Mutating a helical minibinder against Nicotiana small nuclear ribonucleoprotein E

The target was small nuclear ribonucleoprotein E from Nicotiana, one of the Sm proteins of the spliceosome. The site spanned a helix, several strands and adjoining loops, and the 80-residue binder faced it with two helices.

Target sequence: MASTKVQRIMTQPINLIFRFLQSKARIQIWLFEQKDLRIEGRIIGFDEYMNLVLDDAEEVNVKKKSRKQLGRILLKGDNITLMMNTGK

Starting binder: NEELEEEEEEYEQAEAYQRAQISELRAYIREKKREKAEAEEEDEELEKQIAFLERFLKWLKKLRRRLRAPLREIRAELAQ

In silico complex, binder last:
């Protein structure tokens, strides 16, 4: 039982977009060639060109430690450097 | 400078995180290919899934490359 749960967690694709869609987890996105700003939101759509539709999106300024509500946005995959689960 | 050292740490952790994501995705793709090879009949949906996962893997590798330049710049500043 515990061994099965650990194996599922390790093989569950934290790094797979399908899990983000299924869990509706809030993710943090680092931007290409922009170190001061990050985007947080839930992925509700994803296409074959790796463009993401994010809902309840926030722009996070890591230097000023401030947040701005963006609502629903389209984020081009060419602008992404990293996607990670925030644990929320 | 402490701010640069903290930034270096964060980028190093991000790079390590992406390496782990890529490694897990490769393992997942291998498992899906094994399922395909062991199937008695062709499974068109499994084939489509594998093709998508391989495109996703290629994209994740591109994302990891995007972390390299910022990390190099931070390390160069710390070496001064």
């Amino acid at each position: 039982m515990a061994s099965t749960k650990v194996q599922r967690i390790m093989t569950q694709p934290i790094n797979l977009i399908f899990r983000f869609l299924q869990s509706k987890a809030r993710i943090q996105i680092w931007l290409f060639e922009q170190k001061d700003l990050r985007i947080e939101g839930r992925i509700i759509g994803f296409d074959e060109y790796m463009n993401l539709v994010l809902d309840d999106a926030e722009e996070v300024n890591v230097k000023k430690k401030s947040r701005k509500q963006l609502g629903r946005i389209l984020l081009k995959g060419d602008n992404i450097t990293l996607m990670m689960n925030t644990g929320k | 400078n402490e701010e640069l050292e903290e930034e270096e740490e964060e980028y190093e952790q991000a790079e390590a995180y992406q390496r782990a994501q890529i490694s897990e995705l490769r393992a997942y793709i291998r498992e899906k290919k094994r399922e395909k090879a062991e199937a008695e009949e062709e499974d068109e949906e499994l084939e489509k899934q594998i093709a998508f996962l391989e495109r996703f893997l290629k994209w994740l590798k591109k994302l990891r490359r995007r972390l390299r330049a910022p990390l190099r710049e931070i390390r160069a500043e710390l070496a001064q």

All structures and outcomes here were computed by structure prediction, and none was measured in an assay. Each candidate was made by mutating the reference, meaning the best binder up to that point.

Candidate 1 was Tyr11→Glu + Phe52→Tyr + Arg66→Gln. Tyr11 had rested on target Trp30 and Lys35, and Phe52 on target Phe18, Phe46 and Met50. Arg66 had formed a salt bridge with target Asp78 and hydrogen bonds to the backbone of Gly77, Asp78 and Ile80. On a quick pass, the trio seemed to hurt predicted binding badly. The binder could not be placed reliably, and no single mutation could be blamed.

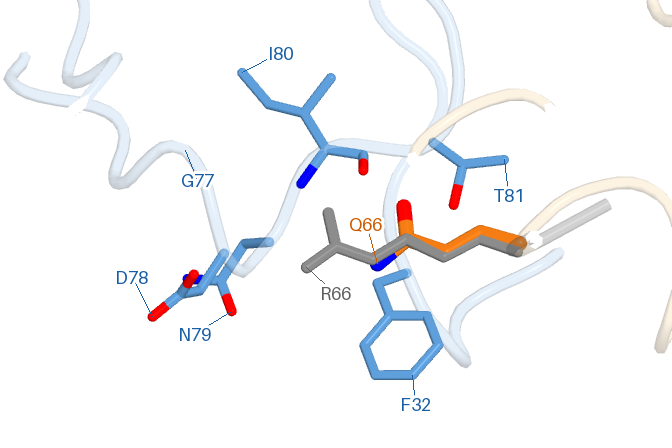
Arg66→Gln overlaid on the reference pose, with the old side chain gray, the new one orange, and target Phe32 and Gly77 through Thr81 blue. Dashes in these pictures mark polar contacts in a single prediction; the text follows the consensus of the predictions, so the two can differ.

Candidate 2 was Leu60→Ile + Arg66→Asn, both in the second helix. Leu60 had no steady partner, while Arg66 held the target backbone around Asp78. This mutant was expected to bind far less avidly than the reference. No dependable pose emerged. Both replacements for Arg66 had been shorter, neutral amides, plausibly unable to reproduce its hydrogen bonds, although neither was tested alone.

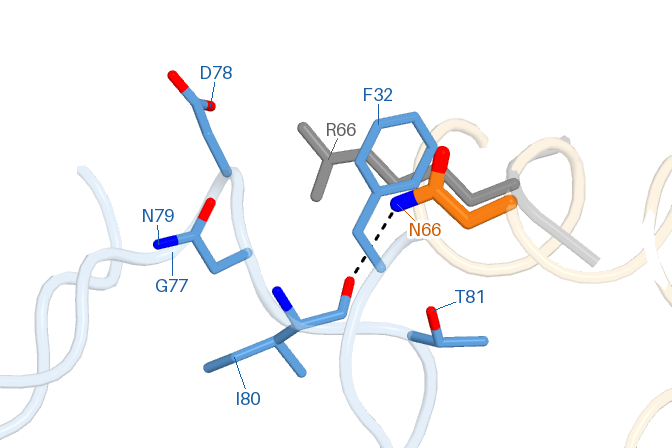
Arg66→Asn beside target Phe32 and Gly77 through Thr81.

Candidate 3 was Phe56→Leu + Trp59→Phe. In the second helix, Phe56 had lain against target Leu16, Ile17 and Met50, and Trp59 against target Met50, Ile80 and Met83. The predicted consequence was strengthened binding, and this became the reference. Leu56 kept target Ile17 and Met50, while Phe59 kept the tryptophan's partners and added Gly77. Smaller hydrophobic side chains may have fitted this nonpolar patch better, though their separate contributions were unknown.

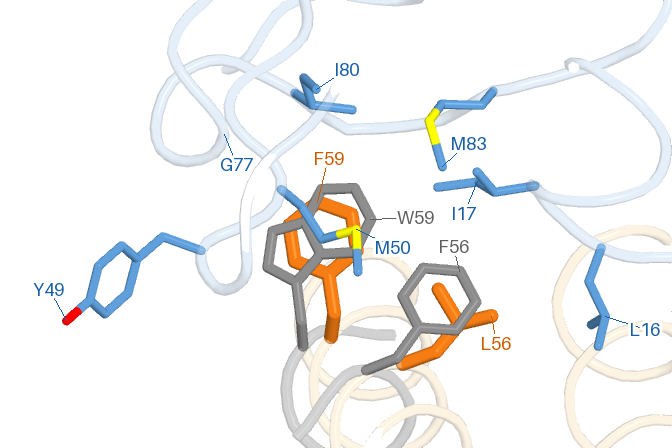
Phe56→Leu + Trp59→Phe among target Leu16, Ile17, Met50, Gly77, Ile80 and Met83.

Candidate 4 was Gln21→Ser + Glu24→Thr + Phe52→Val. Gln21 and Glu24 had only grazed the target around Asn15, whereas Phe52 sat against target Phe18, Phe46 and Met50. With these mutations, the modelled binder appeared to bind much less tightly. Ser21 and Thr24 made no lasting contact, and the pose shifted, putting Val52 on target Pro13 and Ile14. Binder Leu56 and Phe59 lost target Ile17 and Ile80, respectively. Valine was perhaps too small to stand in for the ring.

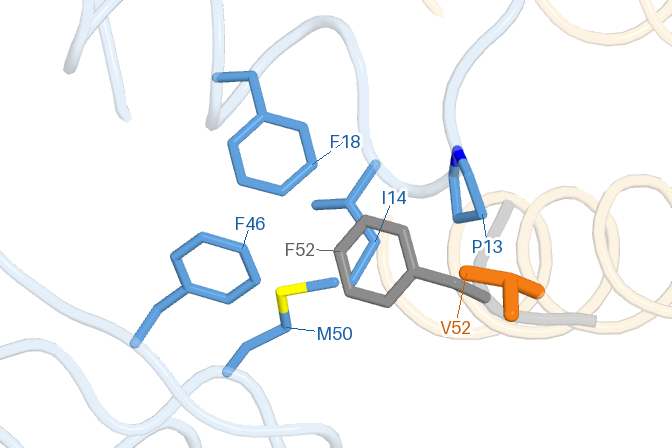
Phe52→Val with target Pro13, Ile14, Phe18, Phe46 and Met50.

Candidate 5 was Glu24→Asp + Leu25→Thr + Leu63→Ala. Glu24 had brushed target Ile14 and Asn15, Leu25 had brushed target Leu16, and Leu63 had nestled against target Ile80 and Thr81. The predicted outcome was a loss of affinity. Asp24 and Thr25 remained marginal, Ala63 reached only target Thr81, and binder Leu56 lost target Ile17. Reduced hydrophobic packing at position 63 was a possible cause.

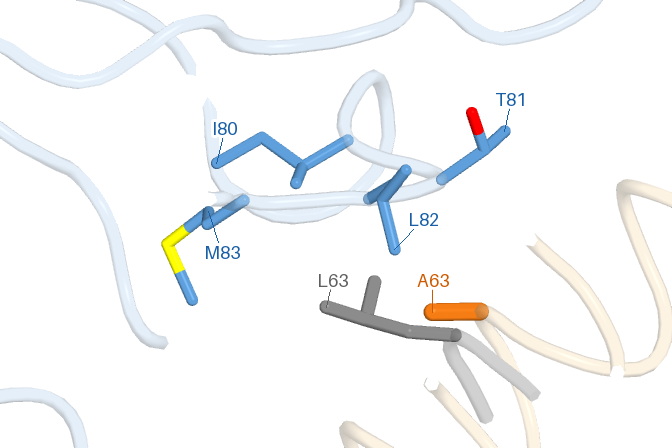
Leu63→Ala facing target Ile80, Thr81, Leu82 and Met83.

Candidate 6 was Leu53→Asn + Pro70→Gln, both in the second helix. Leu53 had leaned on target Phe18, and Pro70 had scarcely reached target Lys35. Judged against the reference, the pair conferred improved predicted binding and was carried forward. Asn53 hydrogen-bonded to target Asn15, and Gln70 settled against target Lys35. Binder Glu24 gained a salt bridge to target Arg19, while binder Tyr28 and Leu56 picked up target Ile14 and Asn15, respectively. Either the new polar pairing or the removal of a helix-straining proline could have helped.

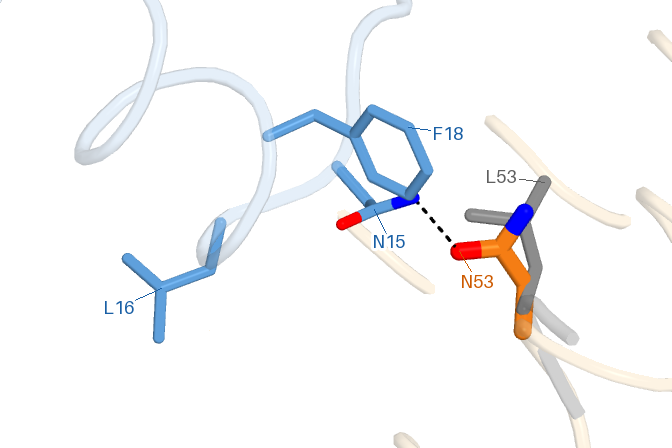
Leu53→Asn near target Asn15, Leu16 and Phe18.

Candidate 7 was Leu63→Ala alone, shortening the side chain that covered target Ile80 and Thr81. On a quick pass, it seemed to hurt predicted binding. Ala63 kept Thr81 but lost Ile80, and a new contact between binder Arg55 and target Glu48 did not make up the difference. This suggested that leucine's reach to the hydrophobic isoleucine mattered.

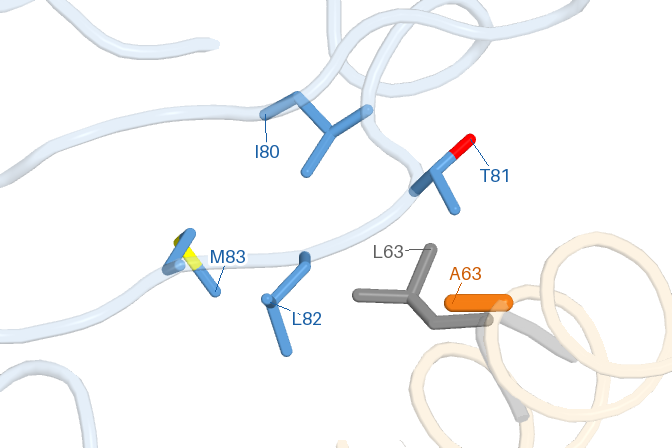
Leu63→Ala beside target Ile80 through Met83.

Candidate 8 was Ala14→Gly, removing a first-helix methyl group that had rested on target Trp30. The mutant was expected to bind more avidly than the reference, and replaced it. Gly14 only skimmed target Trp30 and Leu82. The contacts did not explain the gain, particularly as glycine usually destabilizes a helix.

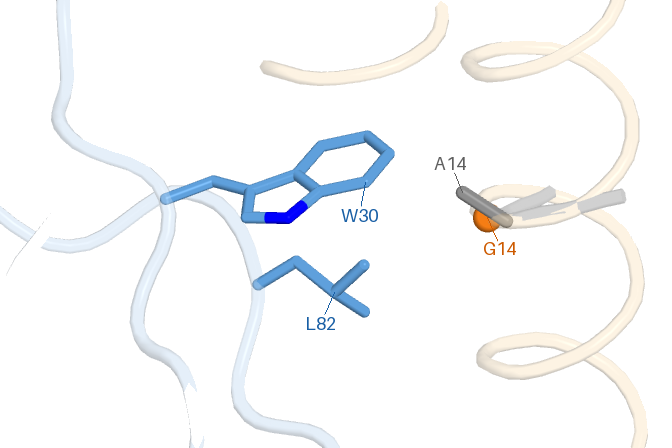
Ala14→Gly with target Trp30 and Leu82.

Candidate 9 was Glu6→Ala + Ala39→Leu + Leu63→Ala. Glu6, in the first helix, and Ala39, in the loop, had no regular partners, while Leu63 lay on target Ile80 and Thr81. The computed consequence was greatly weakened binding. No trustworthy pose was found. Ala63 was the likeliest cause, given its earlier effect alone.

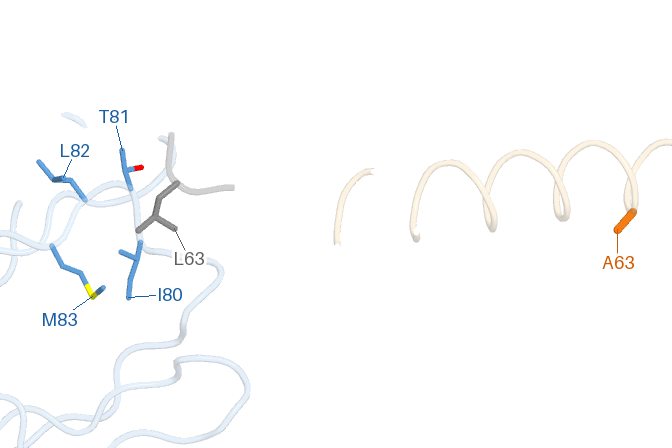
Leu63→Ala overlaid on the reference pose near target Ile80 through Met83.

Candidate 10 applied Leu63→Ala alone to the reference that now carried Gly14, again at the contact with target Ile80 and Thr81. With it, the modelled binder appeared to bind far less tightly. Its placement was uncertain. This mutation was therefore enough for a large predicted loss without the changes at binder positions 6 and 39.

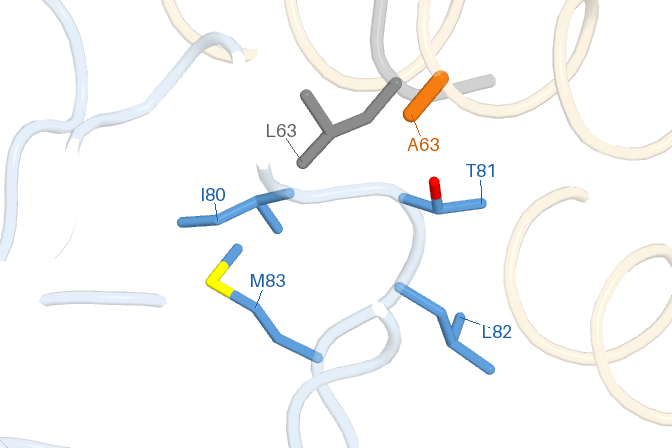
Leu63→Ala opposite target Ile80 through Met83.

Candidate 11 was Phe52→Leu, replacing a ring set among target Ile17, Phe18, Phe46 and Met50. The predicted outcome was a large loss of affinity. There was no reliable pose to inspect. Since leucine is also hydrophobic, this partly aromatic patch probably favored the size or flat face of phenylalanine.

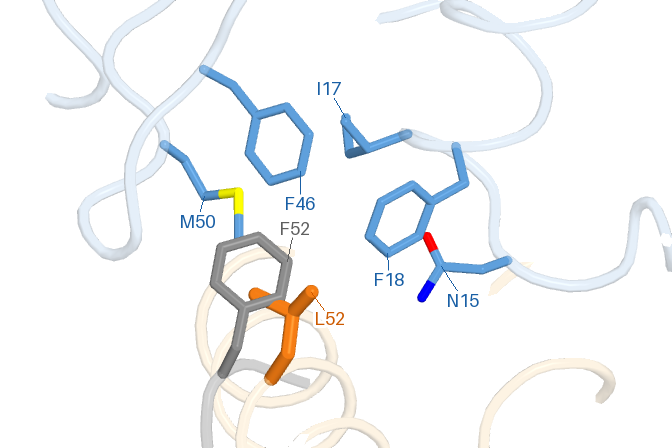
Phe52→Leu among target Asn15, Ile17, Phe18, Phe46 and Met50.

Candidate 12 was Lys36→Arg + Leu63→Ala. Lys36 had made no persistent contact, and Leu63 still covered target Ile80 and Thr81. Judged against the reference, the pair conferred sharply diminished predicted binding. The pose was unresolved, as with Ala63 alone on this reference, so Arg36 offered no evident rescue.

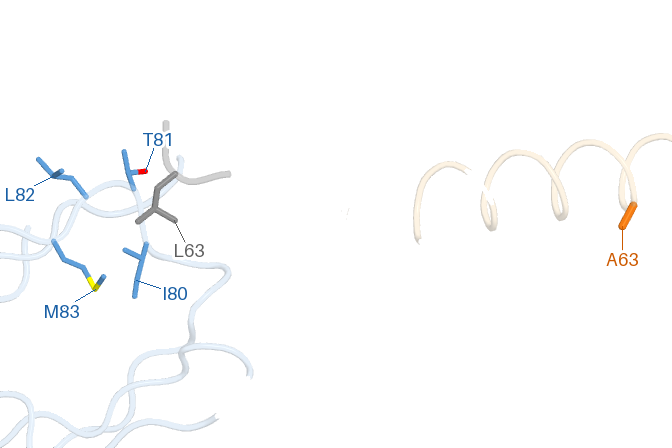
Leu63→Ala superimposed on the reference pose beside target Ile80 through Met83.

Candidate 13 was Tyr28→Glu, at a first-helix position that had leaned on target Pro13. On a quick pass, it seemed to hurt predicted binding severely. The binder had no convincing placement. Aromatic rings pack well against proline, and this reference may have depended on that contact.

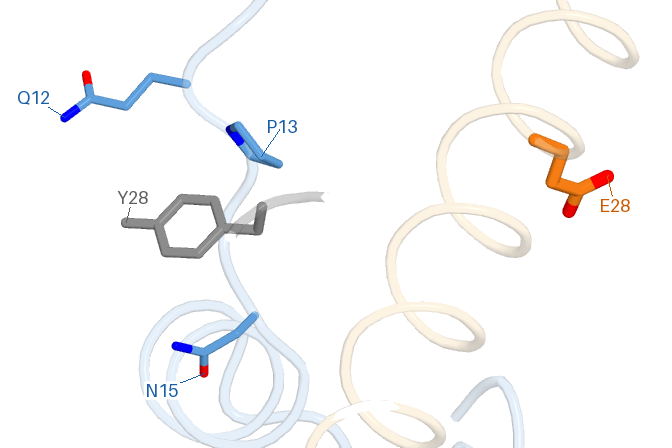
Tyr28→Glu overlaid on the reference pose with target Gln12, Pro13 and Asn15.

Candidate 14 was Leu25→Thr, where the leucine had lightly touched target Asn15. The mutant was expected to bind more avidly and became the reference. Thr25 had no steady partner, but binder Gln21 gained a hydrogen bond to the backbone of target Met83, and binder Tyr28 reached target Asn15. Binder Phe52 lost target Phe18, and target Asn15 lost its hydrogen bond with binder Asn53 and its packing with Leu56. The benefit was probably indirect, through this rearrangement.

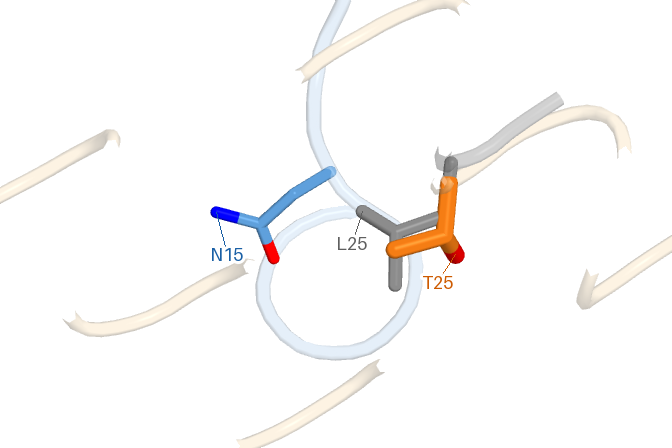
Leu25→Thr near target Asn15.

Candidate 15 was Glu7→Gln + Arg26→Lys. Glu7 had formed a salt bridge with target Lys35, while Arg26 had no stable contact. The predicted consequence was roughly preserved binding, and the reference stayed. Gln7 still lay against Lys35 without the charge pairing, and binder Tyr28 lost target Ile14. That salt bridge thus appeared dispensable.

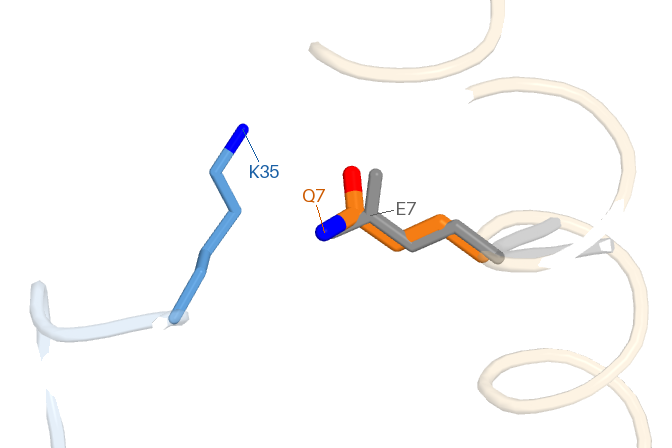
Glu7→Gln beside target Lys35.

Candidate 16 was Tyr28→Glu + Ala39→Leu + Leu63→Ala. Tyr28 now spanned target Pro13, Ile14 and Asn15, Ala39 had no partner, and Leu63 met target Ile80 and Thr81. With these mutations, the modelled binder appeared to bind much less tightly. No clear pose resulted, consistent with the earlier separate losses from Glu28 and Ala63.

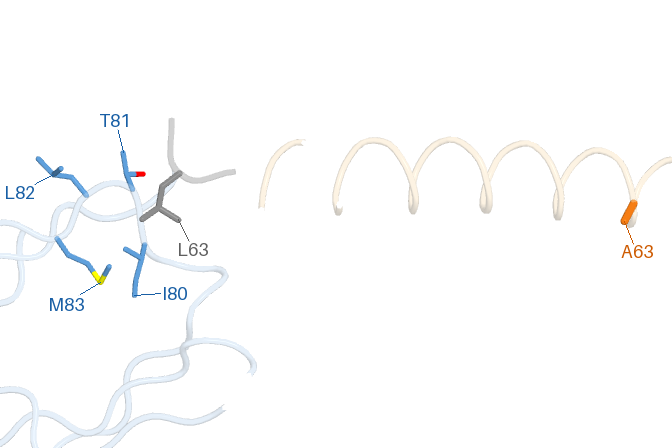
Leu63→Ala laid onto the reference pose by target Ile80 through Met83.

Candidate 17 was Tyr28→Glu + Lys61→Gln. Tyr28 had covered target Pro13 through Asn15, and Lys61 had not steadily engaged the target. The predicted outcome was a large loss of affinity. The complex could not be modelled with confidence, and the change at position 28 was again the likelier cause.

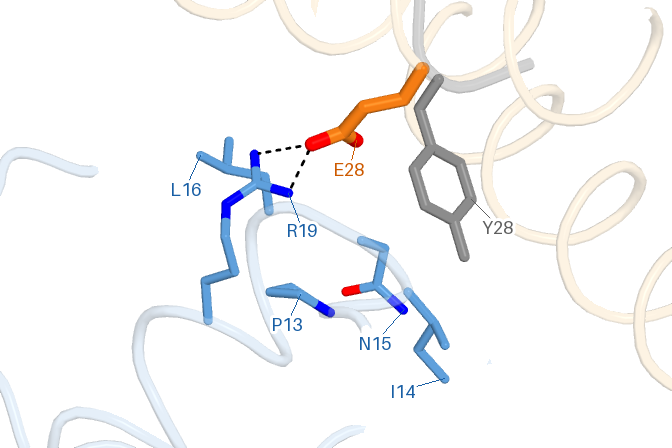
Tyr28→Glu with target Pro13 through Leu16 and Arg19.

Candidate 18 was Tyr28→Glu + Arg34→Ala + Glu44→Pro. Tyr28 had the same partners, while Arg34 in the first helix and Glu44 in the second had no lasting ones. Judged against the reference, the combination conferred improved predicted binding and was kept. Glu28 formed a salt bridge with target Arg19. Binder Lys32 and Asn53 hydrogen-bonded to the backbone of target Pro13 and Ile14, respectively, and binder Phe52 gained target Asn15. Since Glu28 had fared poorly in every other setting, Ala34, Pro44 or both may have adjusted the helices to let it reach Arg19, but neither was tested alone.

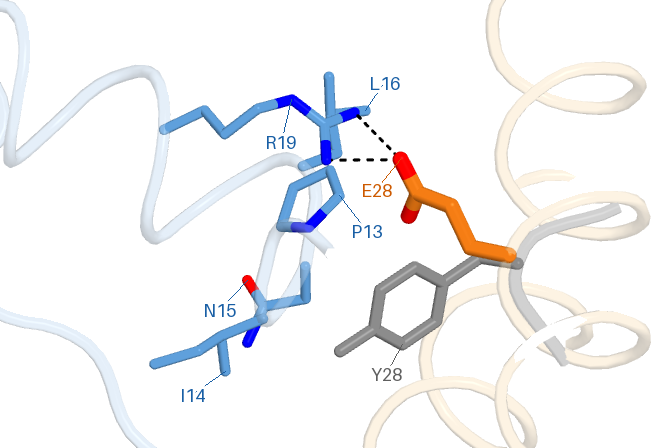
Tyr28→Glu beside target Pro13 through Leu16 and Arg19.

Candidate 18 was the best design overall, with a confidently modelled interface and far better predicted binding than the start. It carried Ala14→Gly + Leu25→Thr + Tyr28→Glu + Arg34→Ala + Glu44→Pro + Leu53→Asn + Phe56→Leu + Trp59→Phe + Pro70→Gln.

Final binder: NEELEEEEEEYEQGEAYQRAQISETRAEIREKKAEKAEAEEEDPELEKQIAFNERLLKFLKKLRRRLRAQLREIRAELAQ

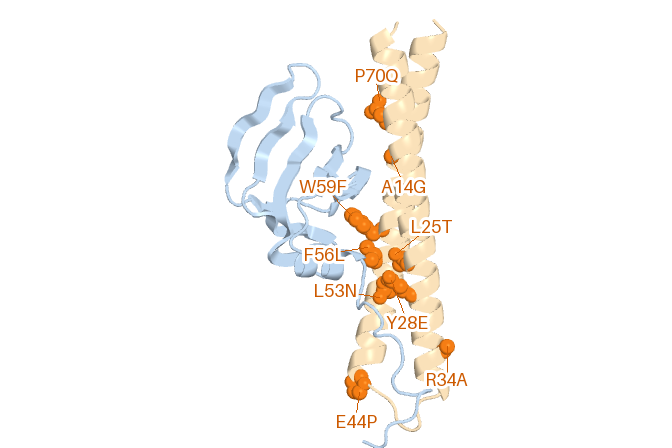
The whole final complex, with the target pale blue, the binder pale orange, and side chains that differ from the start as orange spheres.

The predictions favored a hydrophobic stripe along the binder's second helix: phenylalanine at 52 against target Phe46 and Met50, leucine at 56 and phenylalanine at 59 around target Met50, and leucine at 63 on target Ile80 and Thr81. Beside it, they favored keeping arginine at 66 as a long hydrogen-bond donor to the target backbone. Binder Glu10, Tyr11 and Leu67 covered target Trp30, with glycine preferred to alanine at nearby position 14, while binder Tyr17, Gln18 and Gln21 hydrogen-bonded to the backbone of a target strand.

Near target Pro13 through Arg19, the predictions favored polar binder residues: threonine at 25, asparagine at 53 (introduced with Gln70), and glutamate at 28, the last only alongside Ala34 and Pro44. The changes to avoid were shrinking Leu63 to alanine, making position 52 aliphatic, introducing Glu28 on its own and, less certainly, replacing Arg66 with a neutral amide.